# Side-chain swaps in an antibody Fv against Shimazuella GTP cyclohydrolase

Target, GTP cyclohydrolase from Shimazuella (possibly a single domain): MFLAHLHYQRPFDVVQLHVEAHRSYLETLYASGKLIVSGPKMDKSGGIILFATTDRQEVEAIISKDPYYTLDLATYEVIEFNPVKYDAKFADLYL

Starting Fv, numbered sequentially along each of its heavy and light chains: VH: EVKLVESGGGLVQPGGSLKLSCAASGITISDYSMSWVRQTPEKRLEWVAYINDEEGGTYYPDTVKGRFTISRDNAKNSLYLQMSSLRSEDTAMYYCARPSTSKDPTDDANVWGAGTTVTVSS VL: DIQMTQSPSSLSASLGGKVTITCKASQDIKDVLAWYQHKPGKGPRLLIQYADTLAPDIPSRFTGSGSGRDYSFSISNLEPEDIAIYYCLQLYSPFTFGGGTQLEIK

Here is the predicted structure of the unmutated complex.
């Protein structure tokens, strides 16, 4: 399972000018079943994206088309982890 | 069809206040970033206020900061510009707008109203 | 602030001809630049977004190009309805407009 940790590289007020474009892109990924959950960090320093796909190459392709990536507004740390435990209400994500 | 209709312009004395309204139809303005833009008598376009689609995110240029306040009422699908301490240089046609930074060629929600005139004169 | 320098401030051209307008940004704006047409009594109309992408329902005789700091906008096969003021707008950082170009057709 893949998680991206975004770190903003520009002031928040510049990043926020592009949030609509970023969210519009993410909606296409939710519609195609590629994302599980995403959102900004509470301290406004970046964001988190949890991927549904298990293909690292696909994760990197998705990131490369994100407006926050193409406009140099954020860097992305991709973390792969093994979800050995999860709440029962999330069981459908792995069945 | 998306429409933005501005109202509330008029003649006001220097130091006065005025509240502009923008009624939207065919678009849910809470889903989008919205702006006020003005055209001066010299035909310059100047951005004067921005509100993003996240709660509480507003931004102003230094020329109006502290004097102008952008807000919206989602129940009325309306955008507002509260102007105070008005100066003669604030005389302009004021537009309600949704300028878009999206690369999506199917995004047709880039819209502007026809404007409302504000004249600040003694 | 990112300053946009638009040239020329006015121009006159023949019906059916071609004109070119330029905008120079004070820094790299990552192609986040739009071109607008503005006529009296109407709101500005988007023609080109992201430097070179035609807006919906805009004729292909309008074109945009450029990158980094240097951008160009052209209208070919000029028609009487093209009489307007044209503006560039950068949207990478807090919004700024070029000074505008008044187009007249002889």
């Amino acid at each position: 399972m893949f998680l991206a940790h975004l770190h903003y590289q520009r002031p928040f007020d510049v990043v926020q000018l592009h949030v609509e474009a970023h969210r519009s892109y993410l909606e296409t990924l939710y519609a195609s079943g590629k994302l599980i959950v995403s959102g900004p960090k509470m301290d406004k320093s970046g964001g988190i994206i949890l991927f549904a796909t298990t293909d690292r190459q696909e994760v990197e392709a998705i990131i490369s088309k994100d407006p926050y990536y193409t406009l140099d507004l954020a860097t992305y740390e991709v973390i792969e982890f093994n979800p050995v435990k999860y709440d029962a209400k999330f069981a459908d994500l792995y069945l | 069809e998306v429409k933005l209709v501005e109202s509330g312009g008029g003649l006001v004395q220097p130091g006065g206040s005025l509240k502009l309204s923008c009624a939207a139809s065919g678009i849910t303005i809470s889903d989008y970033s919205m702006s006020w833009v003005r055209q001066t008598p010299e035909k310059r376009l100047e951005w004067v206020a921005y509100i993003n689609d996240e709660e509480g995110g507003t931004y102003y240029p230094d020329t109006v900061k502290g004097r102008f306040t952008i807000s919206r009422d989602n129940a009325k699908n309306s955008l507002y510009l509260q102007m105070s301490s008005l100066r003669s240089e604030d005389t302009a046609m004021y537009y309600c707008a949704r300028p878009s930074t999206s690369k999506d060629p199917t995004d047709d929600a880039n819209v502007w109203g026809a404007g409302t005139t504000v004249t600040v004169s003694s | 602030d990112i300053q946009m320098t638009q040239s020329p401030s006015s121009l006159s051209a023949s019906l059916g001809g071609k004109v070119t307008i330029t905008c120079k940004a004070s820094q790299d704006i990552k192609d986040v630049l739009a071109w607008y047409q503005h006529k009296p009594g109407k709101g500005p109309r988007l023609l080109i977004q992201y430097a070179d992408t035609l807006a919906p329902d805009i004729p292909s005789r309008f074109t945009g190009s450029g990158s980094g700091r240097d951008y160009s906008f052209s209208i070919s096969n000029l028609e009487p309805e093209d009489i307007a003021i044209y503006y560039c707008l950068q949207l990478y950082s807090p919004f700024t407009f070029g000074g505008g170009t008044q187009l007249e057709i002889k």

All structures and binding effects here are computed predictions, presumably sensible estimates but not measurements.

1. The first candidate, heavy Y32W in CDR-H1, is predicted to leave the stability of the complex about unchanged. The tyrosine rests against target E20, while the tryptophan only grazes it. The larger ring apparently finds no extra surface to cover, and the starting design remains the incumbent, the best design so far.

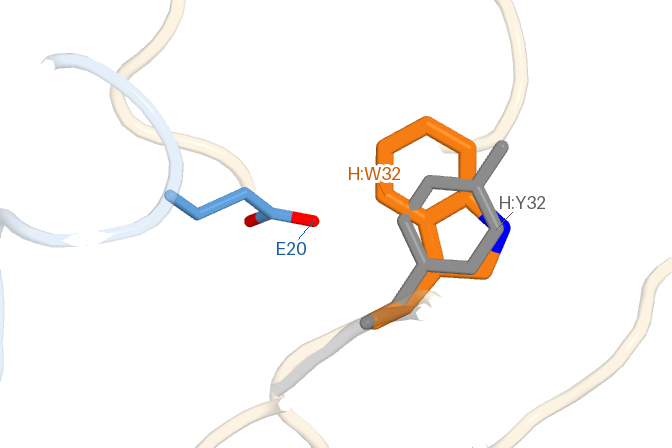
Heavy Y32W beside target E20, with the old side chain in gray, the new one in orange and the target in blue. In every panel, a dashed line is a polar contact in that particular model; the text follows the consensus of the predictions, so the two can differ.

2. Light Y92D, in CDR-L3, is predicted to destabilize the complex. The tyrosine lies against target R10, L71 and L73 and hydrogen-bonds to R10 and the L71 backbone, while its own backbone bonds to target H18. With aspartate, the Fv cannot be placed reliably. An acid might seem a good partner for arginine, but it probably lacks the reach and nonpolar surface this patch needs. Light Y92 stays.

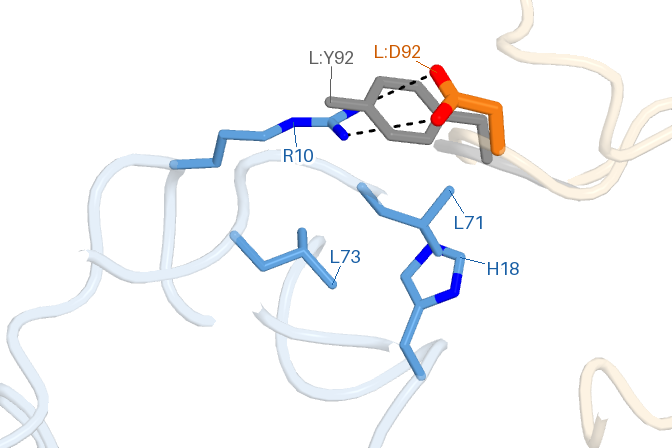
Light Y92D with target R10, H18, L71 and L73.

3. With light Y92F+S93M, the prediction is a strongly destabilized complex. Phenylalanine keeps the ring but lacks the hydrogen-bonding hydroxyl, and methionine adds bulk where serine only brushes target V14 and L17. Either swap could be responsible, and the modelled arrangement is too uncertain to reveal new contacts. Neither is kept.

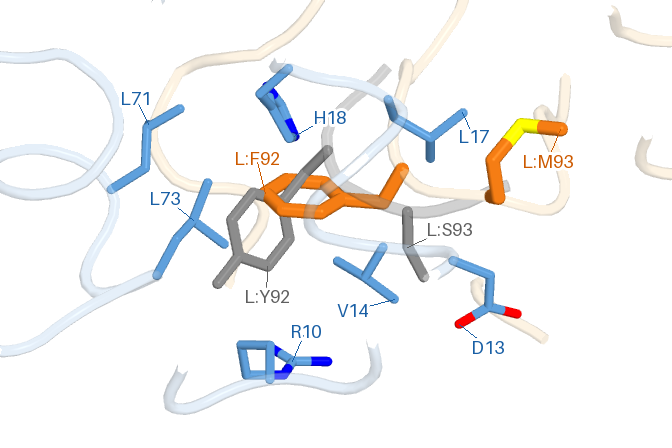
Light Y92F+S93M overlaid on the incumbent's pose, with target R10, V14, L17, H18, L71 and L73.

4. Heavy Y50D, in CDR-H2, is predicted to destabilize the complex severely. The tyrosine hydrogen-bonds to the backbone of target Q16 and leans on target L17, whereas the aspartate candidate has no dependable binding geometry. A short, charged side chain is plausibly unable to reach that backbone or cover the leucine. The incumbent stands.

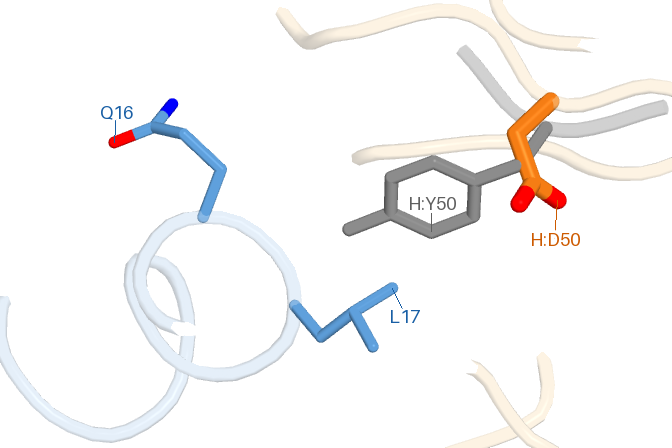
Heavy Y50D overlaid on the incumbent's pose, with target Q16 and L17.

5. Heavy D53G + light Y50I makes little difference to predicted stability. Glycine gives up the aspartate's salt bridge to target R23, and isoleucine loses the light-chain tyrosine's faint touch on target L71. Neither new residue engages the target consistently. Both old contacts therefore look dispensable in this setting, although the swaps could mask each other. The incumbent is unchanged.

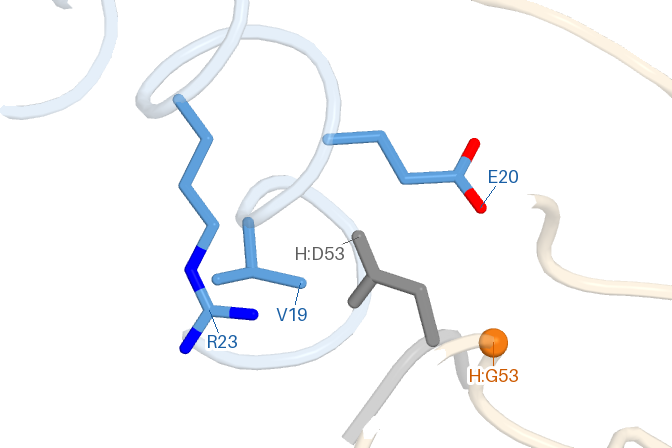
Heavy D53G with target V19, E20 and R23.

6. Heavy E54F is predicted to stabilize the complex. The glutamate lies along target R23 and forms a salt bridge with it. Phenylalanine gives up the charge pairing but keeps the packing and extends it to target V19. Nearby, heavy Y50 settles against target Q16, and heavy N52 against target V19. The valine and the arginine's hydrocarbon stem seem to offer a surface better suited to a ring than to an acid. This candidate becomes the incumbent.

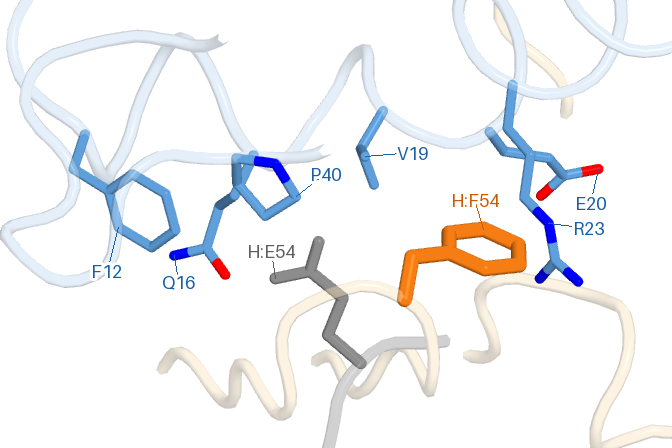
Heavy E54F among target F12, Q16, V19, E20, R23 and P40.

7. In CDR-H3, heavy S100T+S102D yields a complex predicted to be more stable. Of the original serines, only heavy S102 reaches the target, just skimming A21. Now heavy T100 hydrogen-bonds to target E20, and heavy D102 sits against target A21 while bonding to target S24. Between them, heavy T101 gains a hydrogen bond to target H18. The loop appears to match the polar groups along this helix better, though neither swap can be credited alone. Both are carried forward.

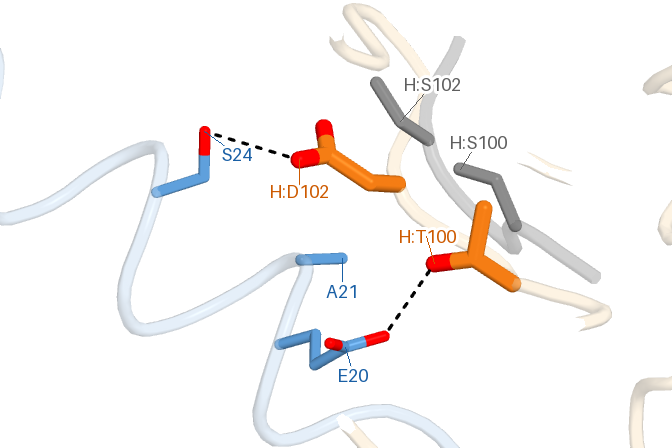
Heavy S100T+S102D with target E20, A21 and S24.

8. The next candidate, heavy K103P, is expected to destabilize the complex. The lysine has no lasting contact with the target. Proline adds packing against target A21, but the hydrogen bond from heavy T101 to target H18 disappears. Because proline restricts the backbone, it may shift the loop enough to cost more than the new contact repays. Heavy K103 is retained.

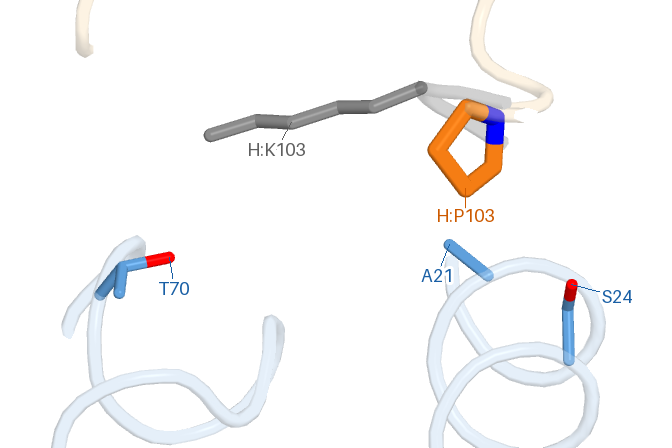
Heavy K103P near target A21, S24 and T70.

9. For heavy S33G + light F95L, a large destabilization is predicted. Heavy S33 presses against target E20 and bonds to it through the backbone, while light F95 covers target L17. Their smaller replacements hardly reach those partners. Contacts appear elsewhere: heavy E55 forms a salt bridge with target K44, heavy Y59 meets target Q16, and light K30 meets target L71. These apparently cannot compensate for a looser fit around target L17 and E20, and the pair is dropped.

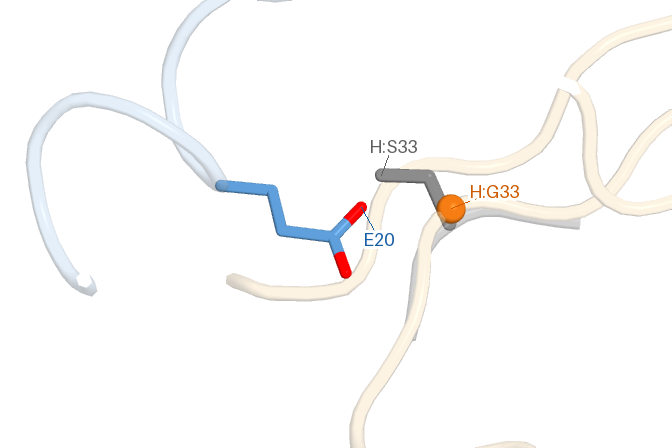
Heavy S33G beside target E20.

10. Light D52S, in CDR-L2, is predicted to destabilize the complex sharply. Neither aspartate nor serine makes a persistent target contact here. Elsewhere, heavy Y59 gains packing against target L17, and heavy T101 loses its hydrogen bond to target H18. An indirect effect is possible, but the contacts do not explain so large a change. The incumbent keeps light D52.

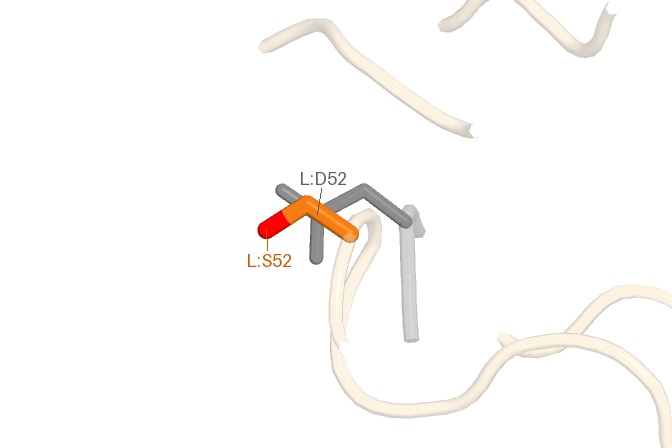
Light D52S, with no target residue close enough to draw.

11. The swap heavy P99I is predicted to make the complex more stable. Proline has no regular contact with the target, isoleucine only grazes target E20, and heavy Y32 eases away from that same glutamate. These contacts do not account for the gain. One possibility is that removing proline's backbone constraint lets CDR-H3 sit more comfortably. Heavy I99 joins the incumbent.

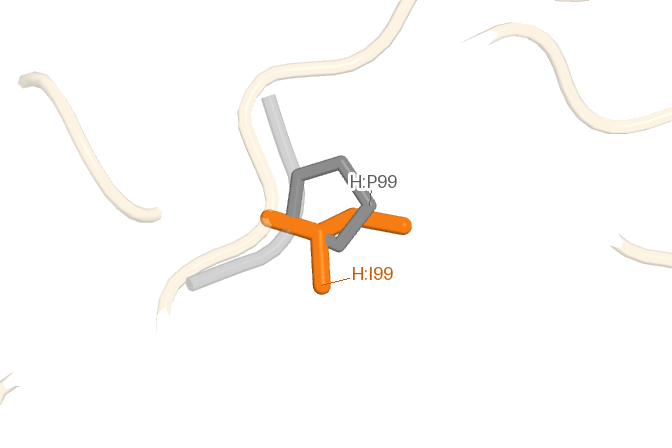
Heavy P99I, with no target residue near enough to be shown.

12. Heavy Y32K+T58Q is predicted neither to stabilize nor to destabilize the complex appreciably. Lysine, like the tyrosine before it, makes only glancing contact with target E20. Heavy T58 has a backbone hydrogen bond to target Q16, whereas glutamine merely brushes target D13 and Q16. Heavy N52 gains a bond to the target Q16 backbone, and heavy E55 leaves target F12. Gains and losses seem to cancel, and the incumbent stays.

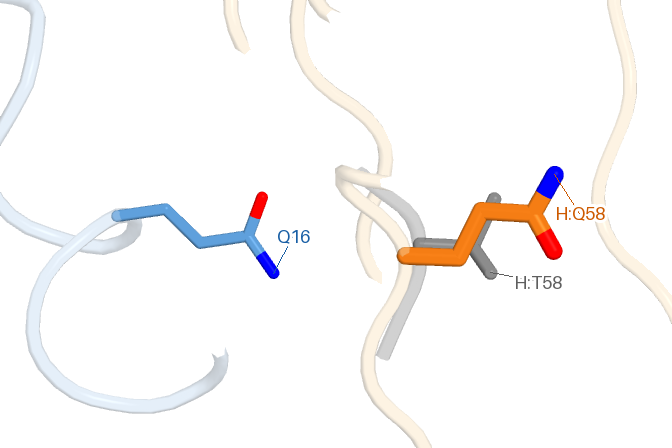
Heavy T58Q beside target Q16.

13. Combining heavy Y50M+T101N greatly destabilizes the modelled complex. Methionine still covers target L17 but loses the tyrosine's packing and hydrogen bond at target Q16. Asparagine gives up threonine's bond and close fit to target H18, and only skims target A21. Packing also fades between heavy S33 and target E20, heavy W47 and target L17, and heavy E55 and target F12. A salt bridge from heavy D53 to target R23 and contact between heavy F54 and target P40 appear insufficient to offset this. Both swaps are discarded.

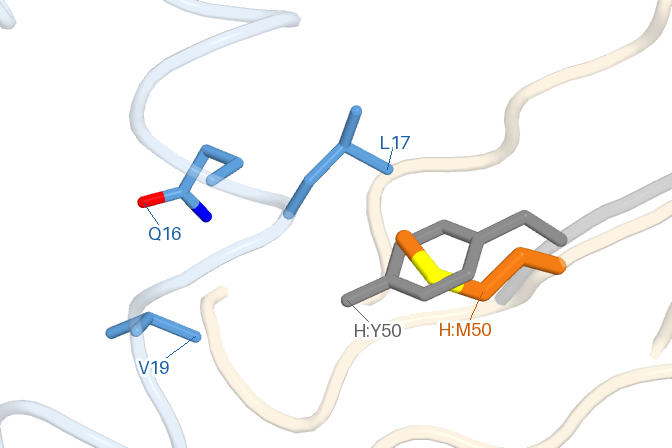
Heavy Y50M with target Q16, L17 and V19.

14. Heavy Y32K+G57D is predicted to stabilize the complex. Where glycine scarcely reaches target Q16, aspartate rests against target F12 and forms a salt bridge with target K44. The lysine remains at the fringe of target E20. Heavy D53 pairs with target R23 but also presses close to the like-charged target E20. Meanwhile heavy S33, F54 and E55 lose packing against target E20, V19 and F12, respectively. The new charge pair at target K44 is a plausible source of the gain, but neither swap is tested alone. Both enter the incumbent.

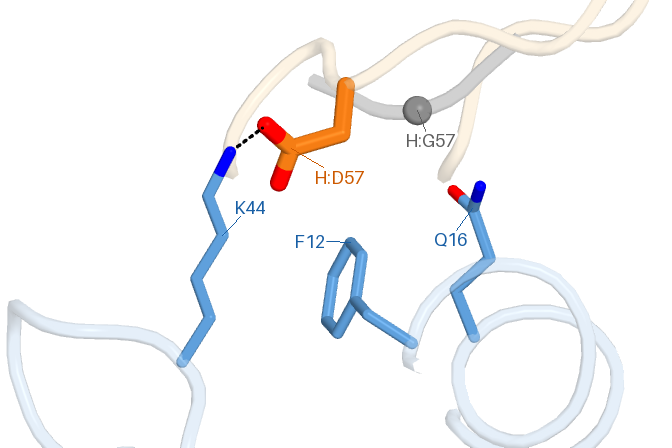
Heavy G57D with target F12, Q16 and K44.

15. With heavy Y50L+T100S, the complex is predicted to be far less stable. Serine preserves threonine's hydrogen bond to target E20. Leucine, however, loses the tyrosine's hold on target Q16 and hardly meets target L17. Heavy W47 also comes away from target L17, heavy N52 loses its bond to target Q16, and heavy F54 leaves target R23. The contacts point toward the missing tyrosine, though the paired swap prevents a firm assignment. The incumbent holds.

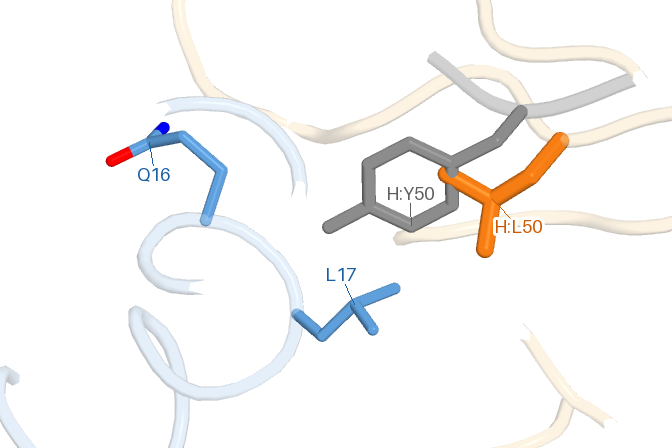
Heavy Y50L with target Q16 and L17.

16. Heavy R98G+T101I is predicted to destabilize the complex strongly. Glycine removes the arginine's salt bridge to target E20. Isoleucine fits against target L17 and H18 but has no hydroxyl to reproduce threonine's hydrogen bonds to H18 and the L17 backbone. Light P94 gains contact with target L17, while light L91 loses its backbone bond to target H18. Nonpolar packing seems a poor substitute for these polar links, and neither swap is adopted.

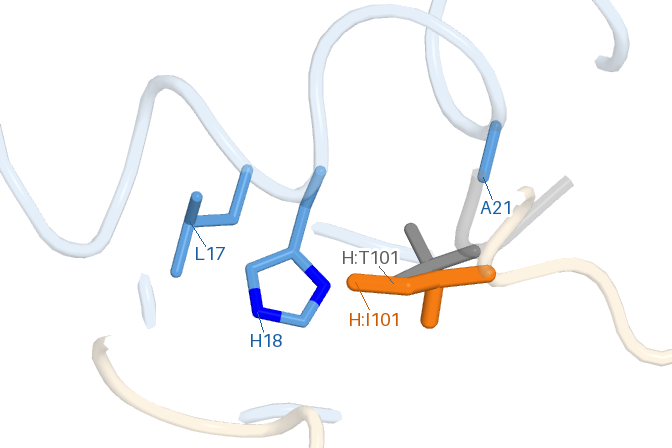
Heavy T101I with target L17, H18 and A21.

The best design overall is candidate 14, which carries heavy Y32K+E54F+G57D+P99I+S100T+S102D and the original light chain. Its interface is modelled with confidence, and its complex is predicted to be far more stable than the starting one.

Final sequence: VH: EVKLVESGGGLVQPGGSLKLSCAASGITISDKSMSWVRQTPEKRLEWVAYINDFEGDTYYPDTVKGRFTISRDNAKNSLYLQMSSLRSEDTAMYYCARITTDKDPTDDANVWGAGTTVTVSS VL: DIQMTQSPSSLSASLGGKVTITCKASQDIKDVLAWYQHKPGKGPRLLIQYADTLAPDIPSRFTGSGSGRDYSFSISNLEPEDIAIYYCLQLYSPFTFGGGTQLEIK

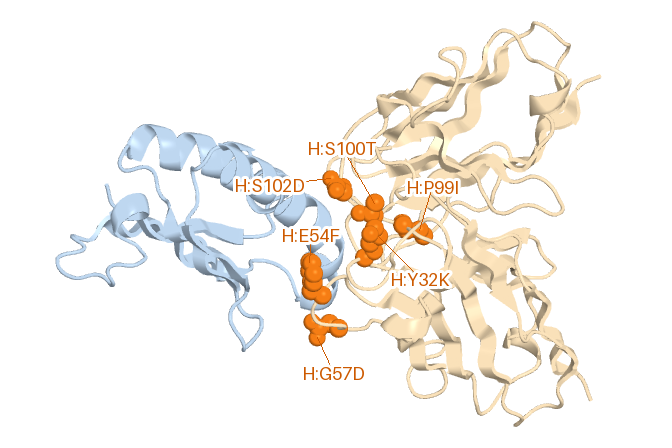
The whole final complex, with the target in pale blue, the Fv in pale orange and the side chains that differ from the start as orange spheres.

The predictions favor a binder that follows the target's helical surface from Q16 to S24 while also holding the patch formed by target R10, L71 and L73. Tyrosine is preferred at heavy 50 and light 92, where it combines ring packing with hydrogen bonding. Heavy W47 and light F95 add aromatic cover for target L17. Target E20 is met by a positive charge at heavy R98 and small hydroxyl side chains at heavy S33 and T100, while heavy T101 and the backbone of light L91 and Y92 hydrogen-bond to target H18.

Around this core, the predictions favor an aromatic ring at heavy 54 against target R23, and isoleucine over proline at heavy 99. They also support short acids at heavy 57 and 102, facing target K44 and S24, although each arrives with a partner swap. Heavy 32 appears tolerant of different side chains.

The predictions disfavor replacing either key tyrosine, placing proline at heavy 103 and, for unclear reasons, serine at light 52. Candidates that break the bond from heavy T101 to target H18, or that strip side chains from heavy 33 or 98 alongside another swap, are all predicted to destabilize the complex, even when they gain contacts elsewhere.